Nanobody substitutions against a Rieske protein

The surface covered by the binder ran from the exposed edge of a β-sheet across to neighbouring loops rich in histidine and cysteine. It belonged to a Rieske (2Fe-2S) protein from the Terrabacteria group, and the binder was a 114-residue nanobody.

Target sequence: MAEFITVAATSDVEEGAAKAFEVKGAEVAVARSGSALYAFSDICTHRHCNLSMGGEIDGTTIRCECHGSMFSMETGEVIEGPATEAIKTYGVREQDGQIQVEA

Starting nanobody: QVQLVESGGGLVQAGGSLRLSCAASGSIDDLDIRGWYRQAPGKQRELVAAISSTGRRGYADSVKGRFTLSRDNAKNTVYLQMNSLKPEDTAVYYCNVNDDEQYWGQGTQVTVSS

Structure prediction before any mutation:
Amino acid sequence: MAEFITVAATSDVEEGAAKAFEVKGAEVAVARSGSALYAFSDICTHRHCNLSMGGEIDGTTIRCECHGSMFSMETGEVIEGPATEAIKTYGVREQDGQIQVEA
Amino acid sequence: QVQLVESGGGLVQAGGSLRLSCAASGSIDDLDIRGWYRQAPGKQRELVAAISSTGRRGYADSVKGRFTLSRDNAKNTVYLQMNSLKPEDTAVYYCNVNDDEQYWGQGTQVTVSS
């Protein structure tokens, strides 16, 4: 059963930044871009680099720093390789000063 | 079967330093000890530092410039050098490996007094 789990205060994830958390056994990145939050697997599907560690956020996309794979933060789909597999996305919301991930 | 053992935690005054170690045992020839998470009381475990399979290192903004990740492949050990420690760094620190099964150690407590 999915539930919303508090991972951080609203201020902990700044515009253009991402942080990762362990949520129900998964490594989940939470990113802020253009006043929106996105939650997705922190693990790049190419070679398992952590997207939150140096990933470049531009609009609704994130580029892995290791080999340059690019993913949609909205859908998890690969926009540019070398990755070929999508990353999983998660529900995310801000409520009562908290960022919550649906997992 | 892999076991991860964290060590090197302790009580230290603000501004001090600690070096954490994460040693892996068992058959991990293809496993990467990836990095370090920490968990403060009442909070989710958060990523602090990571090392990729290509050897690149990343750090959370809150620790960048103060923490340094290193690896000793001969000893199958990853280290986290923590300098300029602050009370907000107080947490249990865990290392992990990148595998289909998530392997976590028992953690090592770091307490930074003001």

All structures and effects on binding here were computed predictions, and none was measured. Residues are numbered sequentially along each chain, without an antibody numbering scheme.

In the starting model, the binder's framework residues Arg45 and Leu47 made backbone hydrogen bonds with the target's Glu22 and Ala20, while its Arg34 and Tyr37 engaged the target's Glu27. CDR2 lay over the target's loops, and CDR3 reached the target's His48 and Gly25. Each step made substitutions in the parent, meaning the best design up to that point.

Step 1. Next to the parent, the G58L and N98K variant was predicted to bind far worse. In the binder, Gly58 of CDR2 had only grazed the target's Met53, and Asn98 of CDR3 had rested against the target's His48. The variant could not be placed reliably, so neither the added bulk nor the new positive charge could be singled out. The parent was kept.

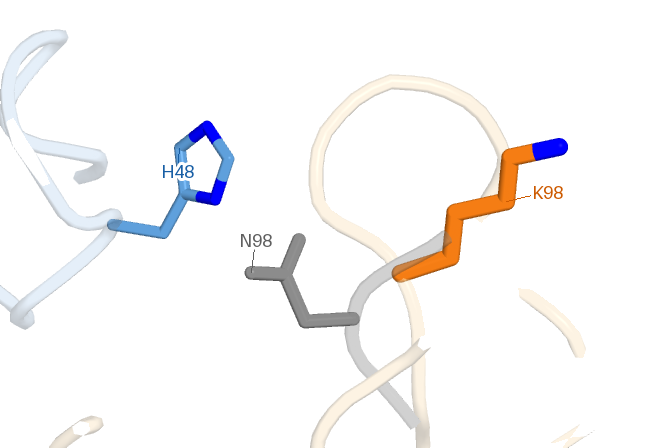
N98K near the target's His48, with the old side chain in gray, the new one in orange and target residues in blue. Here and below, any dashes link polar atoms that lie close in one sampled model; some don't hold up in repeat predictions, and the text doesn't count them.

Step 2. D32Y with Q102E was a large loss for predicted binding. Asp32 in CDR1 had made no lasting contact, while Gln102 in CDR3 had touched the target's Gly25. Again the model found no dependable placement, leaving the cause open, and both substitutions were dropped.

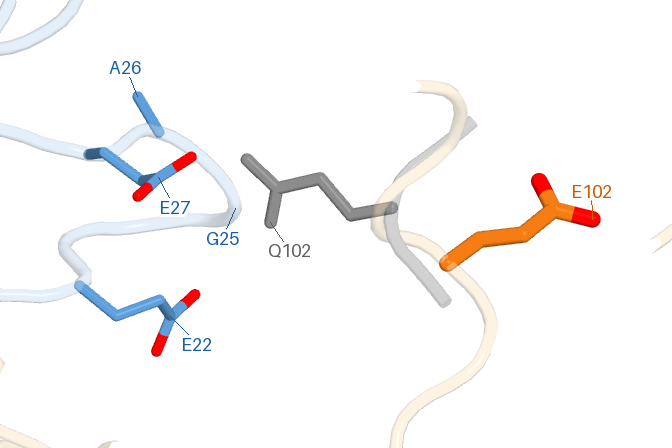
Q102E near the target's Glu22, Gly25, Ala26 and Glu27, with the variant laid onto the earlier pose.

Step 3. Under S53T and G58D, both in CDR2, interaction with the target was predicted to be disfavoured. Ser53 had hydrogen-bonded to the backbone of the target's Arg47, whereas threonine lay against the target's Cys49. Asp58 reached the target's Met53 but brought a negative charge near its Glu65, a plausible source of repulsion. The binder's Arg34 also lost its salt bridge to the target's Glu27. The parent stayed.

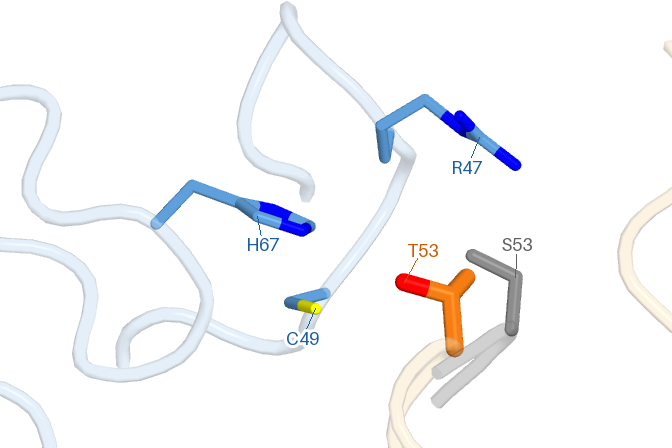
S53T with the target's Arg47, Cys49 and His67.

Step 4. The R56H and Q102Y change helped predicted binding. In CDR2, His56 replaced arginine's salt bridge to the target's Glu65 with a hydrogen bond and close contact, still touching the target's Cys66. Where Gln102 had met only the target's Gly25, tyrosine extended along Ala26 and Glu27 too, hydrogen-bonding to the latter's backbone. The binder's Arg34 gained a hydrogen bond to the target's Asn50. Both rings may have covered the surface better than the flexible chains they replaced, though their shares were not separable. This became the parent.

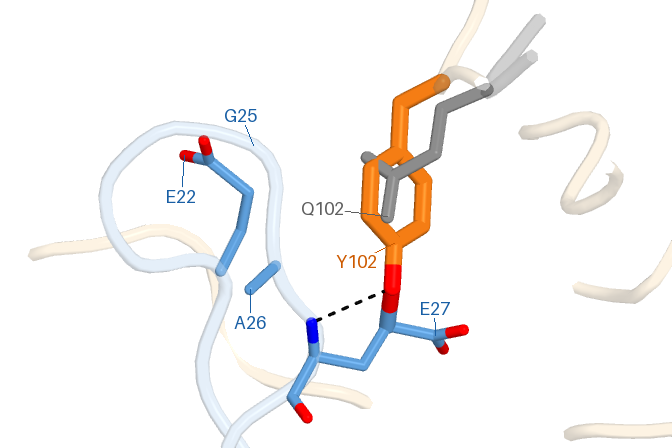
Q102Y with the target's Glu22, Gly25, Ala26 and Glu27.

Step 5. As a variant of the new parent, A50Y with N98D was a much weaker predicted binder. Ala50 in CDR2 had sat against the target's Asn50, and the binder's Asn98 had no persistent partner in this parent. No trustworthy complex emerged. Tyrosine might have been too large for alanine's place, but the aspartate could also have been responsible. Neither was retained.

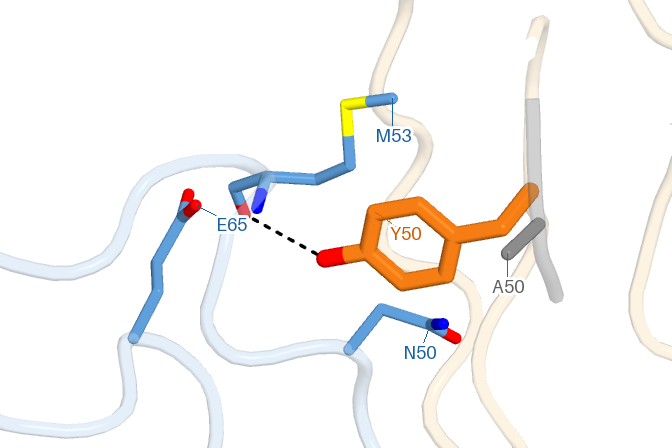
A50Y with the target's Asn50, Met53 and Glu65.

Step 6. For A50T with S53T, the predicted call was worse. Thr50 still touched the target's Asn50, and Thr53 kept serine's hydrogen bond to the backbone of the target's Arg47. The losses lay elsewhere: the binder's His56 no longer hydrogen-bonded to the target's Glu65, and its Tyr102 left the target's Ala26. The branched side chains may have nudged the binder out of position. The parent was unchanged.

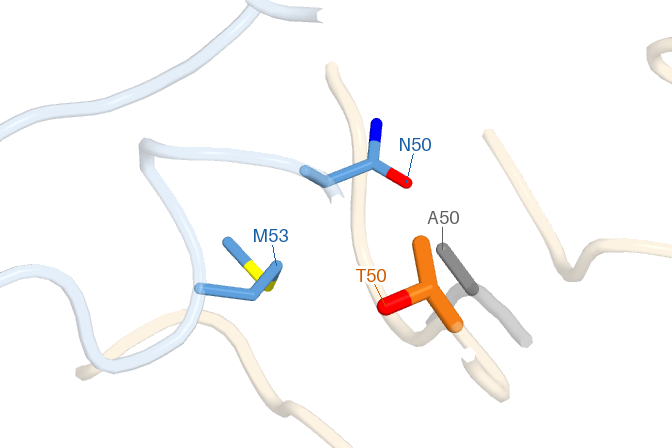
A50T with the target's Asn50 and Met53.

Step 7. Next to the parent, G58D alone was modelled as binding far worse. Aspartate turned glycine's glancing contact with the target's Met53 into a fuller one and hydrogen-bonded to the backbone of the target's Gly54, yet it again sat near the target's Glu65. Charge repulsion, or the loss of glycine's small size and backbone freedom, presumably outweighed the added contacts. Glycine stayed.

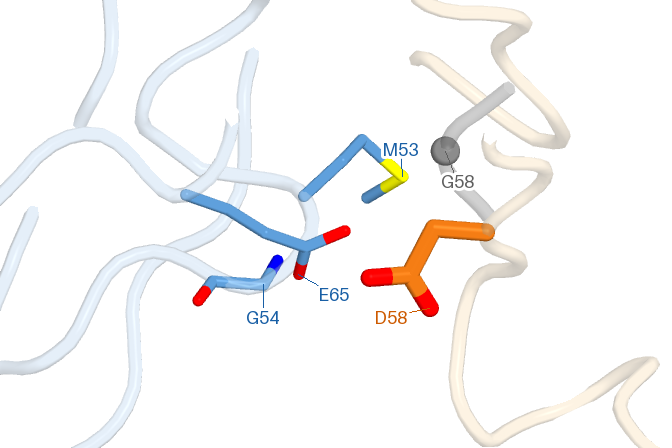
G58D with the target's Met53, Gly54 and Glu65.

Step 8. Y102F was roughly binding-neutral in the prediction. Phenylalanine covered the target's Gly25, Ala26 and Glu27 as tyrosine had, and also reached Glu22, but lacked the hydrogen bond to the Glu27 backbone. The hydroxyl therefore seemed dispensable. The parent kept tyrosine.

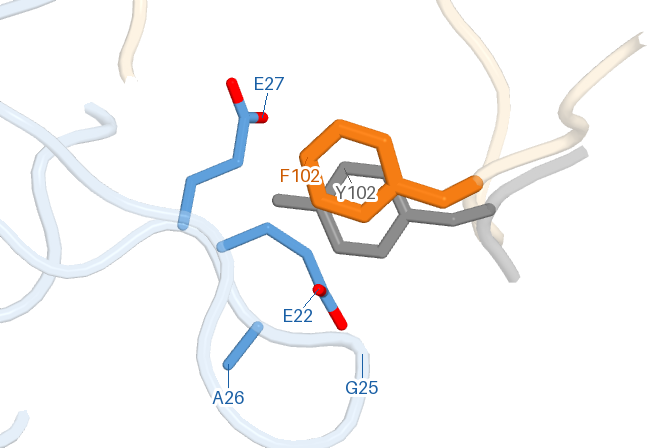
Y102F with the target's Glu22, Gly25, Ala26 and Glu27.

Step 9. Under I33N and N98F, interaction with the target was predicted to be favoured. Neither Ile33 in CDR1 nor Asn98 in CDR3 had held a consistent contact. Now Asn33 lay against the target's His48 and hydrogen-bonded to its backbone, while Phe98 met both His48 and the target's Ile43. A small amide suited the exposed backbone, and a hydrophobic ring suited those side chains, which probably explained the joint gain. The binder's Asn96 also gained a hydrogen bond to the target's Glu27, although its Arg34 and Ser52 let go of the target's Asn50 and Cys49, respectively. Both substitutions were carried forward.

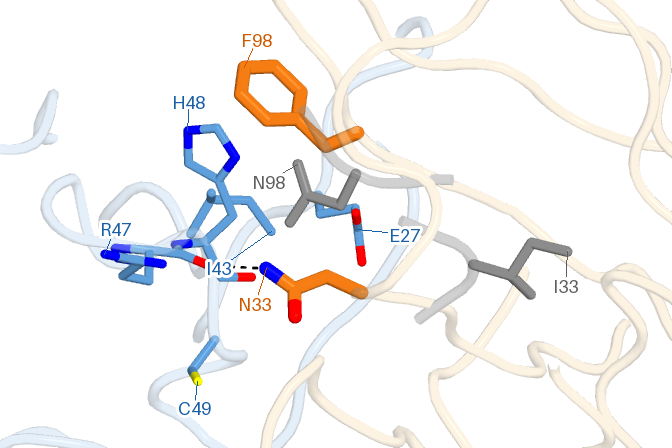
I33N and N98F with the target's Glu27, Ile43, Arg47, His48 and Cys49, the old binder laid onto the new pose.

Step 10. The G58P and F98I change hurt predicted binding badly. Pro58 pressed on the target's Met53, and Ile98 kept phenylalanine's contacts with the target's Ile43 and His48, but the binder's Ala50 came away from the target's Asn50. Rigid proline in place of glycine was a plausible cause, although isoleucine's branched shape could not be excluded. The parent stood.

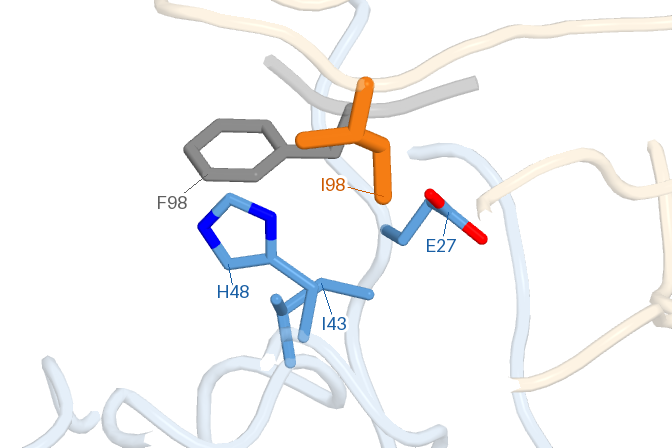
F98I with the target's Glu27, Ile43 and His48.

Step 11. As a variant of the parent, F98L was predicted to be about as effective a binder. Leucine likewise touched the target's Ile43 and His48. The binder's Asp32 gained contact with that histidine, while its Ala50 lost the target's Asn50. Position 98 thus appeared to be served by hydrophobic bulk, aromatic or not. Phenylalanine was retained.

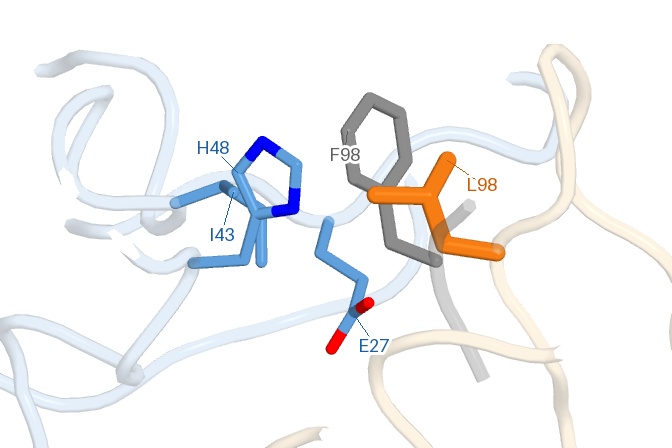
F98L with the target's Glu27, Ile43 and His48.

Step 12. For F98W with Y102E, the predicted call was no clear difference. Trp98 preserved the contacts with the target's Ile43 and His48. Glu102 gave up tyrosine's reach to the target's Gly25, Ala26 and Ile43, touching only the like-charged Glu27. The binder's Tyr37 also lost the target's Phe21 and Glu22, and its Ala50 lost the target's Asn50. The contacts did not explain the even result, and the parent remained.

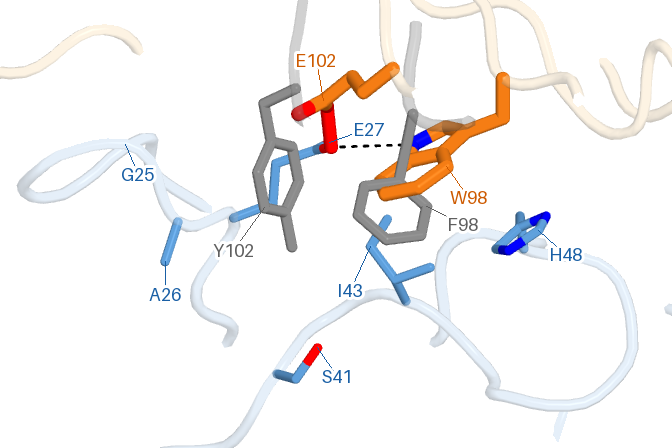
Y102E and F98W with the target's Gly25, Ala26, Glu27, Ser41, Ile43 and His48.

Step 13. Next to the parent, the R57Y variant was expected to bind worse. Arg57 in CDR2 had only brushed the target's Glu65, and tyrosine found no regular partner. Farther away, the binder's Asn33 lost its hydrogen bond to the target's His48 backbone, and its Tyr37 lost the target's Phe21 and Glu22. Arginine may have supplied longer-range attraction or supported the loop's shape, and it was kept.

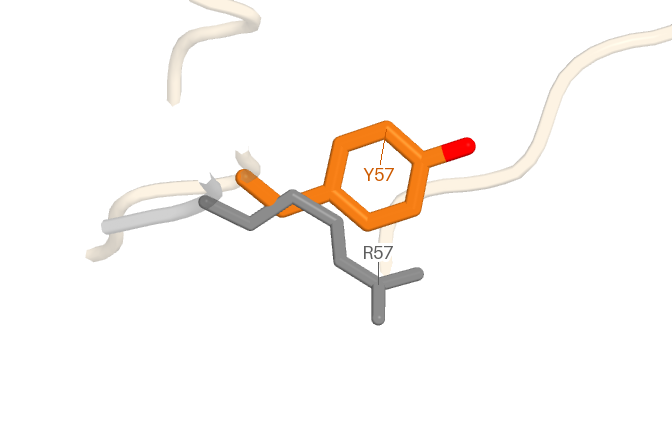
R57Y, with no target residue close enough to be drawn.

Step 14. N33I with H56R, restoring the starting residues there, was a loss for predicted binding. Ile33 forfeited asparagine's hold on the target's His48. Arg56 regained the salt bridge to the target's Glu65 but lacked histidine's contact with Cys66. New hydrogen bonds from the binder's Arg34 to the target's His48 backbone and Asn50 apparently did not compensate. Asn33 and His56 stayed, supported as a pair.

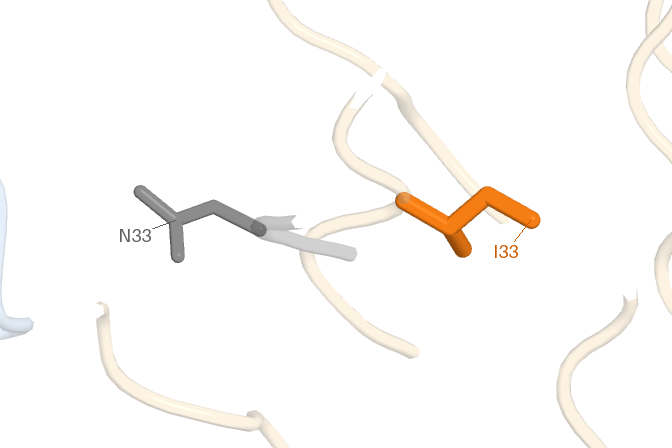
N33I, with the old binder laid onto the new pose and no target residue close enough to be drawn.

Step 15. Under H56E and R57H, interaction was predicted to be disfavoured. Glu56 touched the target's Cys49 and Cys66 but left its Glu65, and His57 lacked even arginine's faint contact there. The binder's Phe98 lost the target's Ile43, and its Gln44 and Trp104 lost hydrogen bonds to the backbone of the target's Glu22 and Gly25. Making CDR2 more negative near a target glutamate may have unsettled the fit. Both were discarded.

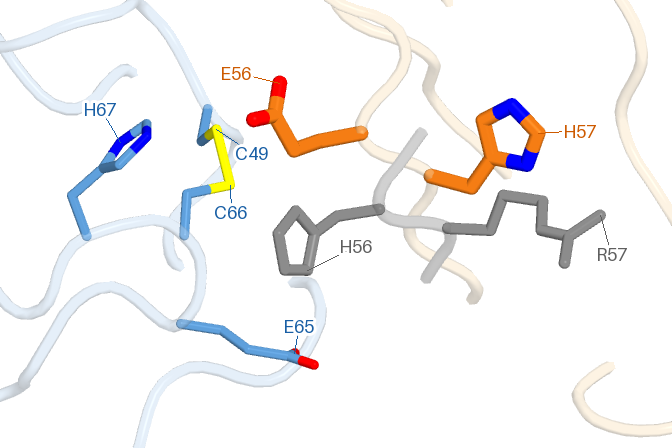
H56E and R57H with the target's Cys49, Glu65, Cys66 and His67.

Step 16. The A50R and G58S change hurt predicted binding severely. Arg50 kept alanine's contact with the target's Asn50, adding a hydrogen bond to it and a salt bridge to the target's Glu27, while Ser58 settled against the target's Met53. These gains did not account for the outcome. Crowding at either small position was possible, and the parent was kept.

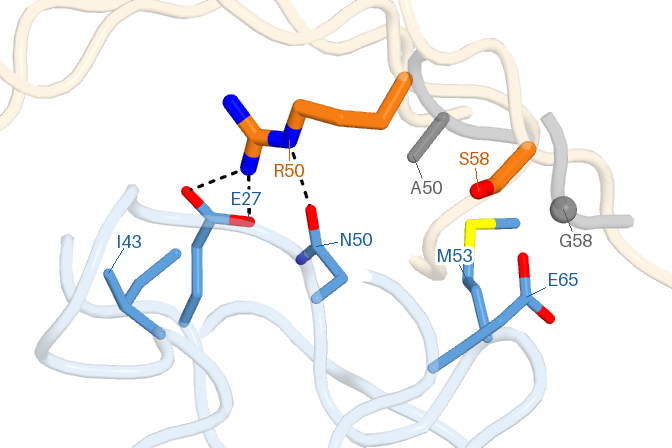
A50R and G58S with the target's Glu27, Ile43, Asn50, Met53 and Glu65.

Step 17. As a variant of the parent, Y102E alone was a stronger predicted binder. Tyrosine had spanned the target's Gly25, Ala26, Glu27 and Ile43, whereas glutamate touched only Glu27, close to its negative charge. The contacts offered no explanation for the gain. In hindsight, Trp98 may have cancelled this benefit in step 12, and the loss in step 2 may have come from D32Y or the different background. This variant became the parent.

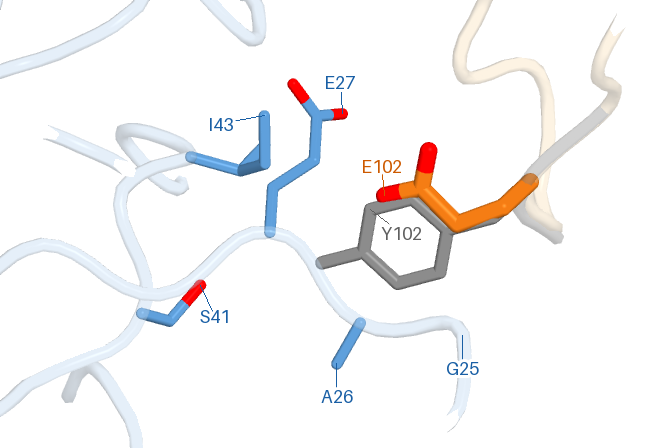
Y102E with the target's Gly25, Ala26, Glu27, Ser41 and Ile43.

Step 18. For N33D, the predicted call was far worse. In this parent, Asn33 hydrogen-bonded to the backbone of the target's Arg47 and His48 and rested on the histidine. With aspartate, no credible arrangement was found. The shape was nearly unchanged, which pointed to the missing amide hydrogen-bond donor or the added charge. Asparagine stayed.

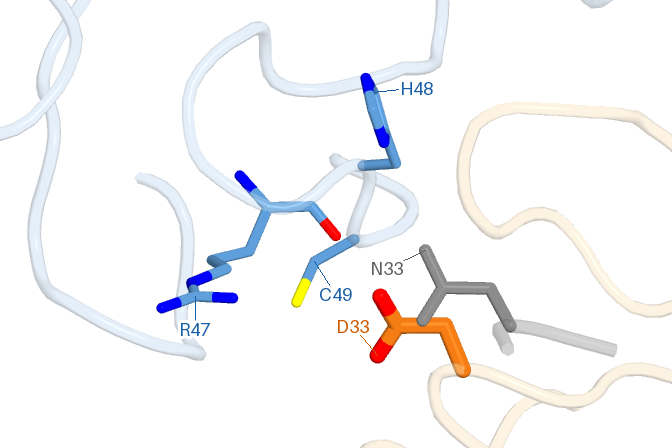
N33D with the target's Arg47, His48 and Cys49.

Step 19. Next to the parent, the N33Q variant was predicted to bind far worse. Glutamine still touched the target's His48, but hydrogen-bonded to the target's Asn50 instead of the Arg47 and His48 backbone. The binder's Ser52 and Thr54 gained contact with the target's Cys49 and His67, respectively. The extra methylene probably carried the amide past its backbone partners, and the substitution was not kept.

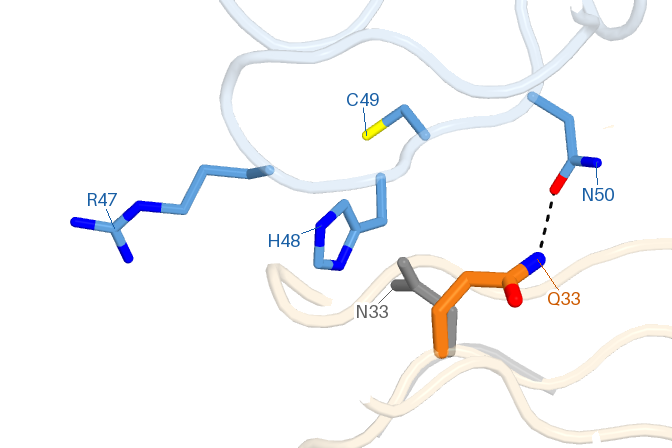
N33Q with the target's Arg47, His48, Cys49 and Asn50.

The best design overall came from step 17 and differed from the start by I33N, R56H, N98F and Q102E. It was predicted to bind far better than the starting nanobody, with a confidently modelled interface.

Final sequence: QVQLVESGGGLVQAGGSLRLSCAASGSIDDLDNRGWYRQAPGKQRELVAAISSTGHRGYADSVKGRFTLSRDNAKNTVYLQMNSLKPEDTAVYYCNVFDDEEYWGQGTQVTVSS

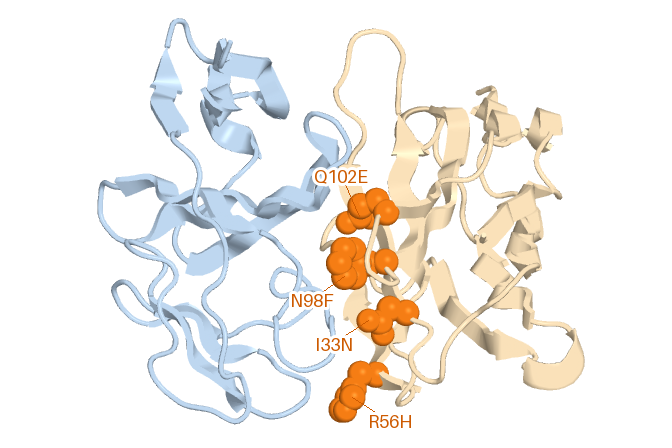
The whole final complex, with the target in pale blue, the binder in pale orange and side chains that differ from the start as orange spheres.

For this target, the predictions favoured a binder anchored on both the strand edge and the His48 loop. The binder's Arg45 and Leu47 paired with the target's backbone at Glu22 and Ala20, supported by its Gln44, Glu46 and Trp104, while its Tyr37 and Asn96 hydrogen-bonded to the target's Glu27. None of these binder positions was varied. At the loop, the predictions favoured asparagine at binder position 33 for the target's Arg47 and His48 backbone, and phenylalanine or leucine at 98 for the target's Ile43 and His48. Histidine at 56, against the target's Cys66, was favoured, though never tested alone. At 102, glutamate was preferred to tyrosine for reasons the contacts did not reveal.

The predictions argued against aspartate or glutamine at binder position 33, replacing Arg57, and adding acidic residues near the target's Glu65. They also favoured keeping the binder's Gly58, Ala50 and Ser53, since every variant that altered them fared worse in the model, although only G58D was tested in isolation.